The target, an ankyrin from leotiomyceta: MVLTEDDIDDLVYFARAGEFMDLKEAMEGAAKSANCSQLEVLISAIDPTSRNGMLHMAAANGHAEIVRYLLSLLPSPRPPMGDQLVSSRNSSGNTPLHWASLNGHLPVVKLLFEAGADPTMLNDAGHDAIYEAEINGKEEVVAYLLAEAKAVEKASSAESVEEGDAQDCRGNGIDTGKEDGNPSTQGE

The starting design, a 93-residue minibinder: RRRRRRRRPTEKQRDKMESIFNKLIKKLEENGFDLSKVKLSHSFDEDLDRYIIYVDLNDDDDDDDDDFLEEFIEVMKKIFKNYNEDFSLILTQ

Predicted starting complex, target first:
Amino acid sequence: MVLTEDDIDDLVYFARAGEFMDLKEAMEGAAKSANCSQLEVLISAIDPTSRNGMLHMAAANGHAEIVRYLLSLLPSPRPPMGDQLVSSRNSSGNTPLHWASLNGHLPVVKLLFEAGADPTMLNDAGHDAIYEAEINGKEEVVAYLLAEAKAVEKASSAESVEEGDAQDCRGNGIDTGKEDGNPSTQGE
Amino acid sequence: RRRRRRRRPTEKQRDKMESIFNKLIKKLEENGFDLSKVKLSHSFDEDLDRYIIYVDLNDDDDDDDDDFLEEFIEVMKKIFKNYNEDFSLILTQ
Repeated sequence: MVLTEDDIDDLVYFARAGEFMDLKEAMEGAAKSANCSQLEVLISAIDPTSRNGMLHMAAANGHAEIVRYLLSLLPSPRPPMGDQLVSSRNSSGNTPLHWASLNGHLPVVKLLFEAGADPTMLNDAGHDAIYEAEINGKEEVVAYLLAEAKAVEKASSAESVEEGDAQDCRGNGIDTGKEDGNPSTQGE
Repeated sequence: RRRRRRRRPTEKQRDKMESIFNKLIKKLEENGFDLSKVKLSHSFDEDLDRYIIYVDLNDDDDDDDDDFLEEFIEVMKKIFKNYNEDFSLILTQ
């Protein structure tokens, strides 16, 4: 299950260049040579110096068709744990979402976010994907990620407020009590 | 080791990058920014297939970092608004 350096170079190059048919052919060839699945090829094809993988390269260059193909190789129905590939950091700490955001590739940003990419991850400069899009004037990406971040923050904050002490205490919501006067005041 | 398909900028891309870089420097000078507080450079990035302008803000803090950063970023965004398809900006601190 070891990819050759040539296989890695070809796969990364085809993803960067947007050569979808060549990429598919190289994926099939590498999987056969290494006697592994295409998912295992996707995970293993990492440039040893930059630590960029195929998803980094396709995202950075806006190749949404390739991004969609690569994401389709992930376990179905959904990657439950923020699949490490989707959030994989390169040598500068950049994820595929950082690159797509920096370069303004909104269709790719949407694909990555829907696949579980975390827009709050910081690269080695301490910047999240929204910051990189903003300094580069990628207004559509900023607007999209801000709207999605607000939706997540609102749901999380509401959950925190209502359950912060209750969940932590596990005395079961002694109370936040503002809601329905729920007998969960549990004072009995 | 010779990498096949190394991406090189065209002469037009190089000329455009130099023009934008010089415009940036001129705009910063016109706005009174102390260019000794930043390091500006540019290079072609093969992975992104585009020029990157790097802005390295010195760790030597002055008390007005927030104001300097805000003005600097606003000027940079105005300059890059018309060029964001060809160039990317990366800030480091």

The site spans several target helices and nearby loops. A binder loop sets Asp47 against the target's Arg16, Asn52, Met57 and Asn61, and Leu48 against its Ala60 and Trp99. The binder's second helix and third strand meet the target around Asn103 and from Glu134 to Lys138. All structures and binding outcomes here are computed predictions, not measurements.

## Step 1: positions 47, 73 and 89

Can a binder with aspartate 47 to arginine, isoleucine 73 to leucine and leucine 89 to isoleucine out-bind the parent sequence? No, it is predicted to fall far short.

The variant has no reliable pose. In the parent, Asp47 forms a salt bridge with the target's Arg16 and a hydrogen bond with its Asn52. Arginine would put two positive charges together, a plausible cause, though the other mutations may contribute.

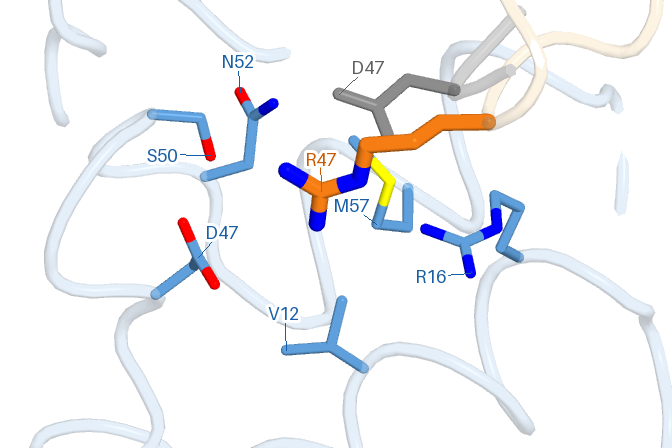
Aspartate 47 to arginine, overlaid on the parent's pose near target Arg16, Asn52 and Met57, with the old side chain gray, the new one orange and target residues blue. Dashes in these pictures mark polar contacts in a single prediction; the description keeps to bonds found in a majority of the models.

## Step 2: positions 48 and 50

What's the verdict on leucine 48 to glutamine with arginine 50 to tyrosine? Unfavorable: much weaker predicted binding.

Again the binder cannot be placed with confidence. Tyrosine removes a positive charge near the target's Lys138, which might seem helpful. But polar glutamine replaces a leucine resting on the target's Ala60 and Trp99, and probably suits that nonpolar patch poorly.

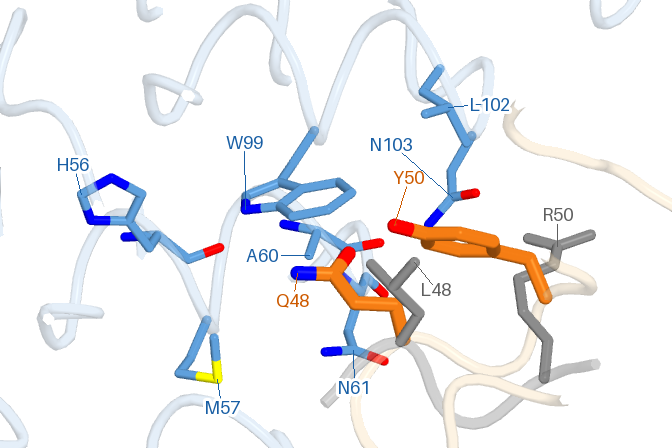
Leucine 48 to glutamine and arginine 50 to tyrosine, overlaid on the parent's pose near target Ala60, Trp99 and Asn103.

## Step 3: positions 40 and 69

What do leucine 40 to methionine and leucine 69 to glutamate do to affinity? They raise it, in the model, and both are carried forward.

Neither position, in the first strand and second helix respectively, holds a steady target contact before or after. Elsewhere, binder Lys81 gains a salt bridge with target Glu139. The binder's Arg3 loses its bridge to Asp9, and its Ile90 and Leu91 loosen against Leu102 and Ile135. Any benefit seems indirect, and the contacts do not reveal its source.

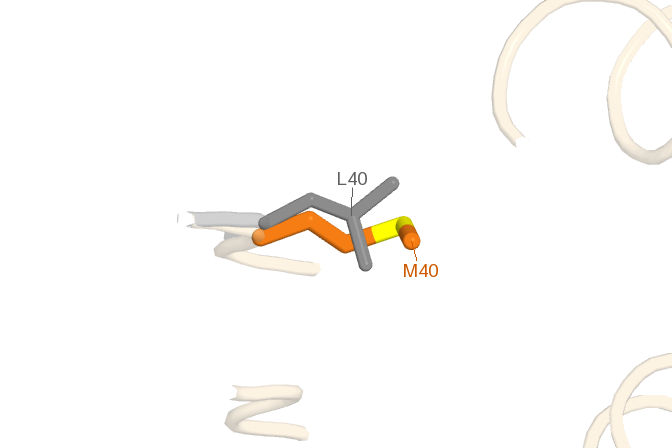
Leucine 40 to methionine, with no target residue close enough to draw.

## Step 4: positions 48, 52 and 84

How do leucine 48 to phenylalanine, isoleucine 52 to valine and asparagine 84 to serine change binding? They boost predicted binding, and this variant becomes the parent sequence.

Leu48 in the outgoing parent rests only on the target's Trp99, whereas Phe48 also reaches Ala60. The larger ring may fill this nonpolar patch better. Ser84 keeps a backbone hydrogen bond to target Lys138 but gives up asparagine's bond to Asn136, and binder position 52 stays off the interface. Binder Arg50 also stops crowding Lys138, while Arg1 loses a salt bridge with target Asp6. No single mutation can claim the gain.

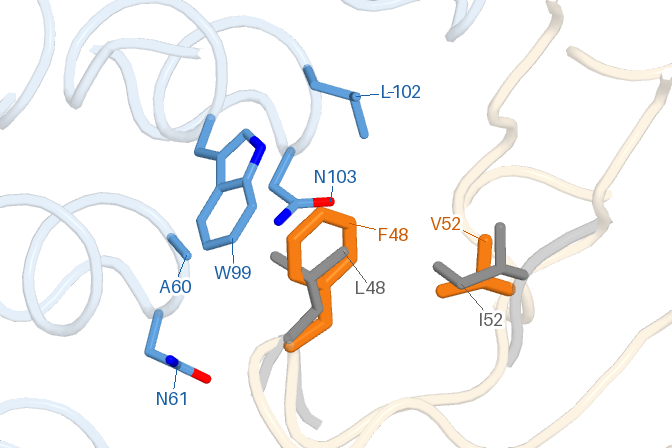
Leucine 48 to phenylalanine and isoleucine 52 to valine, with target Ala60, Trp99 and Leu102.

## Step 5: positions 77 and 91

Can lysine 77 to leucine with leucine 91 to methionine beat the parent sequence? No, the prediction is weaker binding.

Binder Lys77 does two jobs: its carbon chain lies against the target's Glu134 and Ile135, and its charged tip pairs with Glu134. Leucine keeps only the Ile135 contact. Met91 grazes the target much as leucine does, so the lost salt bridge is the likelier cause, despite new packing of binder Thr92 on target Ala125.

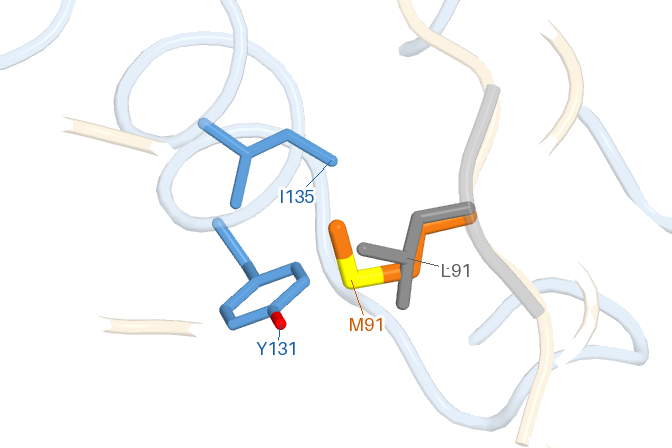
Leucine 91 to methionine, beside target Tyr131 and Ile135.

## Step 6: positions 6, 71 and 88

How should we judge arginine 6 to tyrosine, glutamate 71 to lysine and serine 88 to threonine? Unfavorably: modelled binding weakens.

Tyr6 replaces a like-charge encounter with the target's Arg16 by packing against it. Thr88 preserves the hydroxyl and the hydrogen bond to target Asn103, and position 71 makes no lasting contact either way. These contacts leave the decline unexplained.

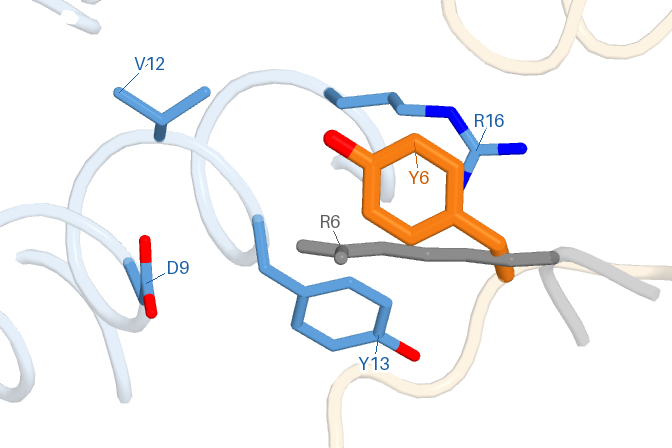
Arginine 6 to tyrosine, near target Asp9, Tyr13 and Arg16.

## Step 7: positions 84 and 91

What happens to affinity with serine 84 to isoleucine and leucine 91 to isoleucine? The computed affinity drops sharply.

Ile91 gains a backbone hydrogen bond to the target's His127 and packs against its Ile135. Ile84, however, loses the backbone bond to target Lys138 and only skims that loop. A branched, nonpolar side chain may keep the binder's helix from settling there.

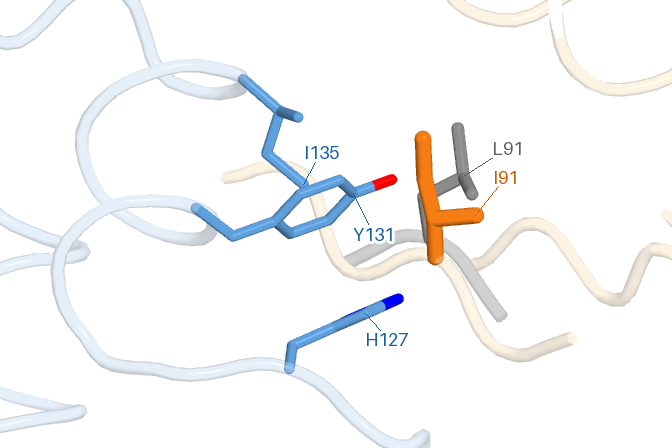
Leucine 91 to isoleucine, with target His127, Tyr131 and Ile135.

## Step 8: positions 3, 48 and 93

How is binding affected by arginine 3 to lysine, phenylalanine 48 to tyrosine and glutamine 93 to methionine? They erode it badly, by prediction.

Tyr48 keeps the ring's packing and adds hydrogen bonds to the target's Asn52, Asn90 and Trp99. Yet neighboring binder Asp47 loses its salt bridge with target Arg16, and positions 3 and 93 lose their faint contacts. Accommodating the hydroxyl may disturb the loop at a cost the new bonds cannot repay.

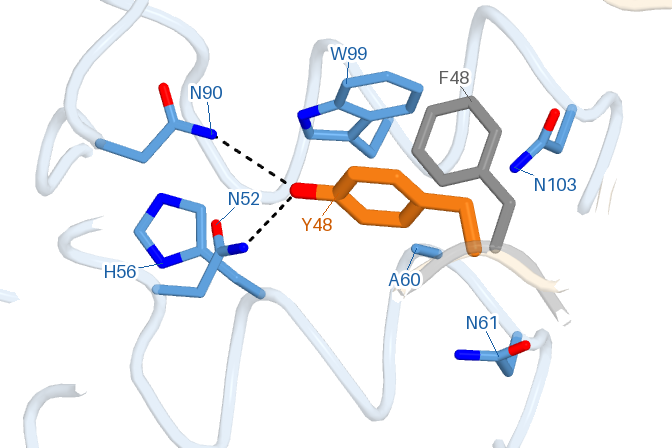
Phenylalanine 48 to tyrosine, among target Asn52, Ala60, Asn90 and Trp99.

## Step 9: positions 84 and 90

Can serine 84 to tryptophan with isoleucine 90 to valine outdo the parent sequence? No, its predicted binding is far weaker.

Val90, like isoleucine, just brushes the target's Leu102. Trp84 lies against target Asn136 and Gly137 but loses the bond to Lys138. The pose shifts, and the binder's Lys77, Phe80 and Lys81 lose contacts with Ile135, Asn136 and Glu139, respectively. The bulky ring probably displaces the helix.

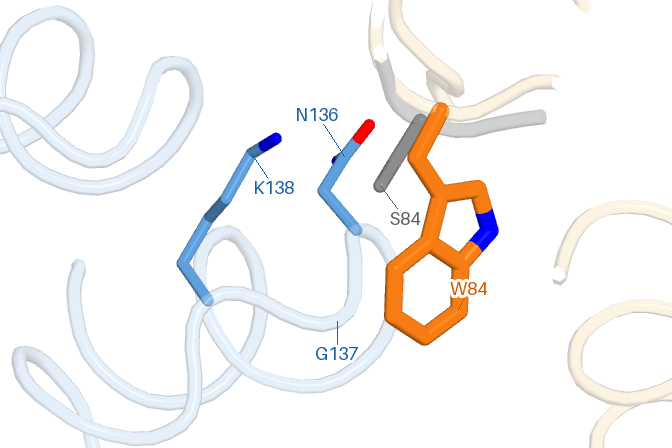
Serine 84 to tryptophan, beside target Asn136, Gly137 and Lys138.

## Step 10: positions 48, 50 and 89

What's the verdict on phenylalanine 48 to leucine, arginine 50 to tyrosine and leucine 89 to isoleucine? Unfavorable: a large loss in modelled binding.

Leu48 gives up the target's Ala60, and Ile89 stops packing on its Ile135 while keeping the backbone bond to Asn136. Tyr50, like arginine, only grazes target Asn103. Binder Asp47 also loses its links to Arg16 and Asn61. These losses appear to outweigh new packing by the binder's Ile73 and Leu91.

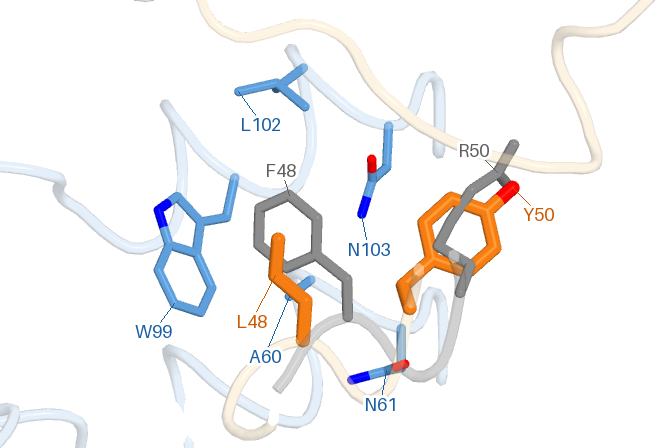
Phenylalanine 48 to leucine and arginine 50 to tyrosine, near target Ala60, Trp99 and Asn103.

## Step 11: positions 91 and 93

What do leucine 91 to tyrosine and glutamine 93 to leucine do to affinity? They are predicted to lower it.

Tyr91 lies more fully against the target's His127 and Ile135, and binder Ile90 regains its packing on Leu102. Leu93 loses only glutamine's light touch on target His127 and Tyr131. The added packing does not account for the decline.

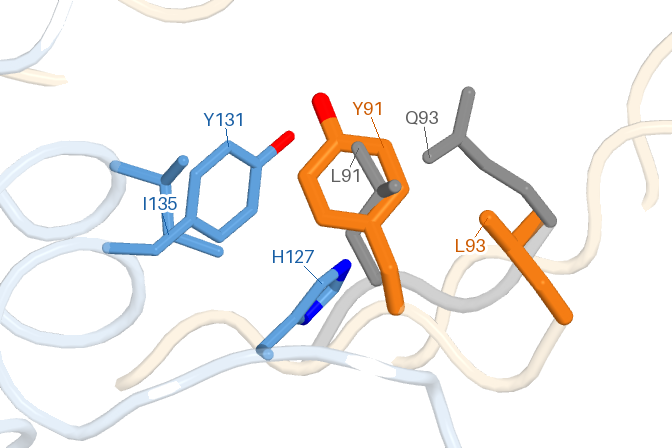
Leucine 91 to tyrosine and glutamine 93 to leucine, with target His127, Tyr131 and Ile135.

## Step 12: positions 1 and 46

How do arginine 1 to serine and glutamate 46 to aspartate change binding? They leave predicted binding about as it is, and neither is kept.

Position 1 has no stable contact in either form, and Asp46 retains glutamate's charge and marginal contact with the target's Arg16. Binder Arg6 no longer sits close to Arg16, with no evident benefit.

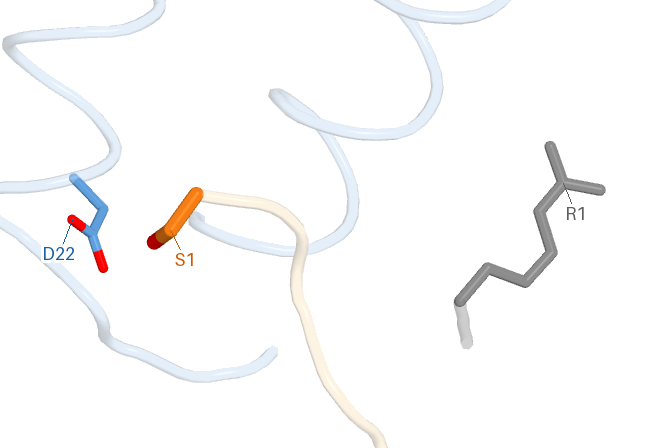
Arginine 1 to serine near target Asp22, with the parent overlaid on the new pose.

## Step 13: positions 48, 89 and 91

Can phenylalanine 48 to isoleucine, leucine 89 to serine and leucine 91 to asparagine surpass the parent sequence? No, the model puts the variant far behind.

No trustworthy pose emerges. The mutations remove the ring from the target's Trp99 and make two strand leucines near its Ile135 polar, plausibly weakening both nonpolar contact areas at once.

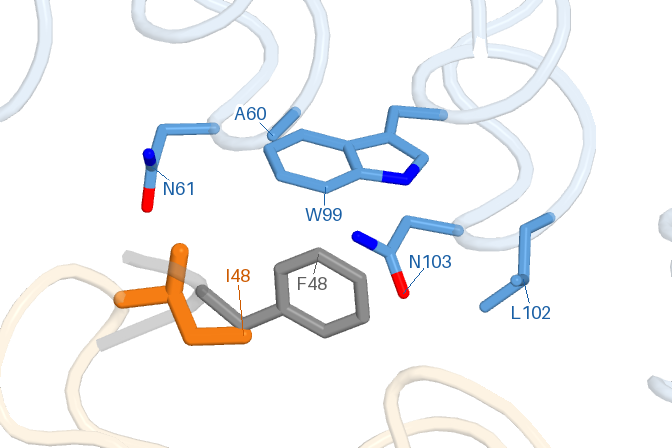
Phenylalanine 48 to isoleucine, overlaid on the parent's pose near target Ala60 and Trp99.

## Step 14: positions 90 and 91

Where does binding stand with isoleucine 90 to phenylalanine and leucine 91 to alanine? It is predicted to be much weaker.

Phe90 presses more closely on the target's Leu102. Ala91 makes a backbone hydrogen bond to target His127 but loses leucine's light contacts with Tyr131 and Ile135. Shrinking it may leave a gap, though the contacts hardly explain so large a drop.

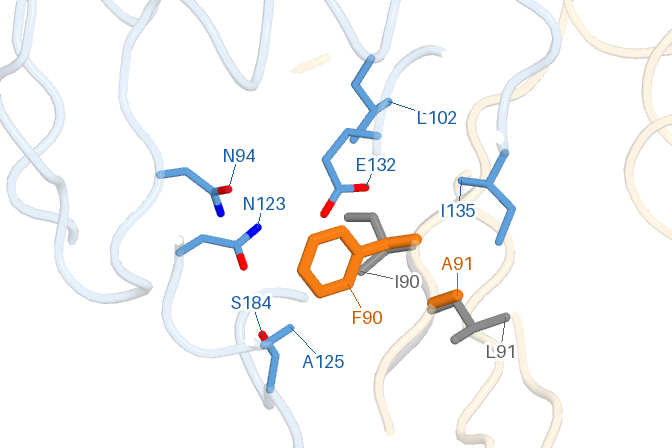
Isoleucine 90 to phenylalanine and leucine 91 to alanine, near target Leu102, Ala125 and Ile135.

## Step 15: positions 3, 46 and 50

What do arginine 3 to tyrosine, glutamate 46 to glutamine and arginine 50 to tyrosine do to affinity? They lower the predicted affinity greatly.

The variant's placement is too uncertain to interpret, and all three original residues touch the target only lightly. Gln46 removes a negative charge near target Arg16, and Tyr50 accompanies a large drop each time it appears, but neither is tested alone.

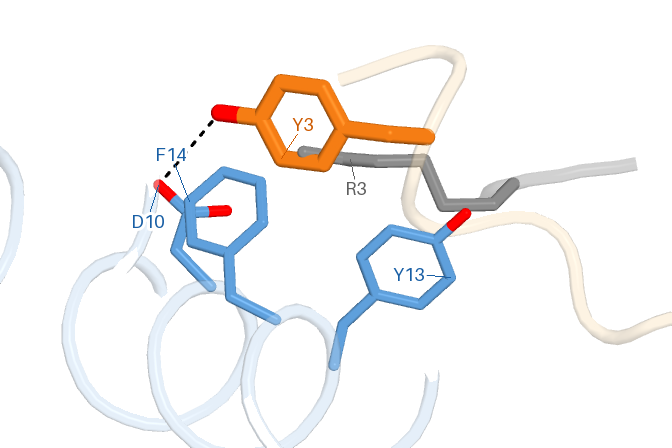
Arginine 3 to tyrosine, overlaid on the parent's pose near target Asp10, Tyr13 and Phe14.

## What the target wants

The best design comes from step 4 and carries Met40, Phe48, Val52, Glu69 and Ser84. It has a confidently modelled interface and far stronger predicted binding than the start.

Its sequence: RRRRRRRRPTEKQRDKMESIFNKLIKKLEENGFDLSKVKMSHSFDEDFDRYVIYVDLNDDDDDDDDDFEEEFIEVMKKIFKNYSEDFSLILTQ

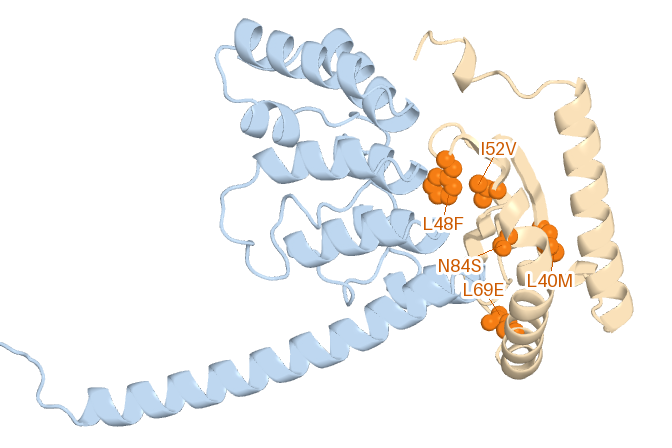
The final complex, with the target pale blue, the binder pale orange and side chains that differ from the start as orange spheres.

The predictions favor an acidic residue at binder position 47, facing the target's Arg16, and a nonpolar ring at 48, covering Ala60 and Trp99. Along the binder's second helix, they favor lysines at 77 and 81 for target Glu134 and Glu139, Phe80 against Asn136, and a small polar residue at 84 beside Lys138. On the binder's third strand, Ser88 offers a hydroxyl to target Asn103, while Leu89 packs on Ile135 and makes a backbone hydrogen bond with Asn136.

They disfavor designs with a positive charge at binder position 47, a polar group at 48, tyrosine at 50, bulk at 84, or a replacement for Lys77, Leu89 or Leu91. These are tendencies, since every step changes several residues together. Extra contacts alone do not ensure better predicted binding, especially when an existing salt bridge is lost.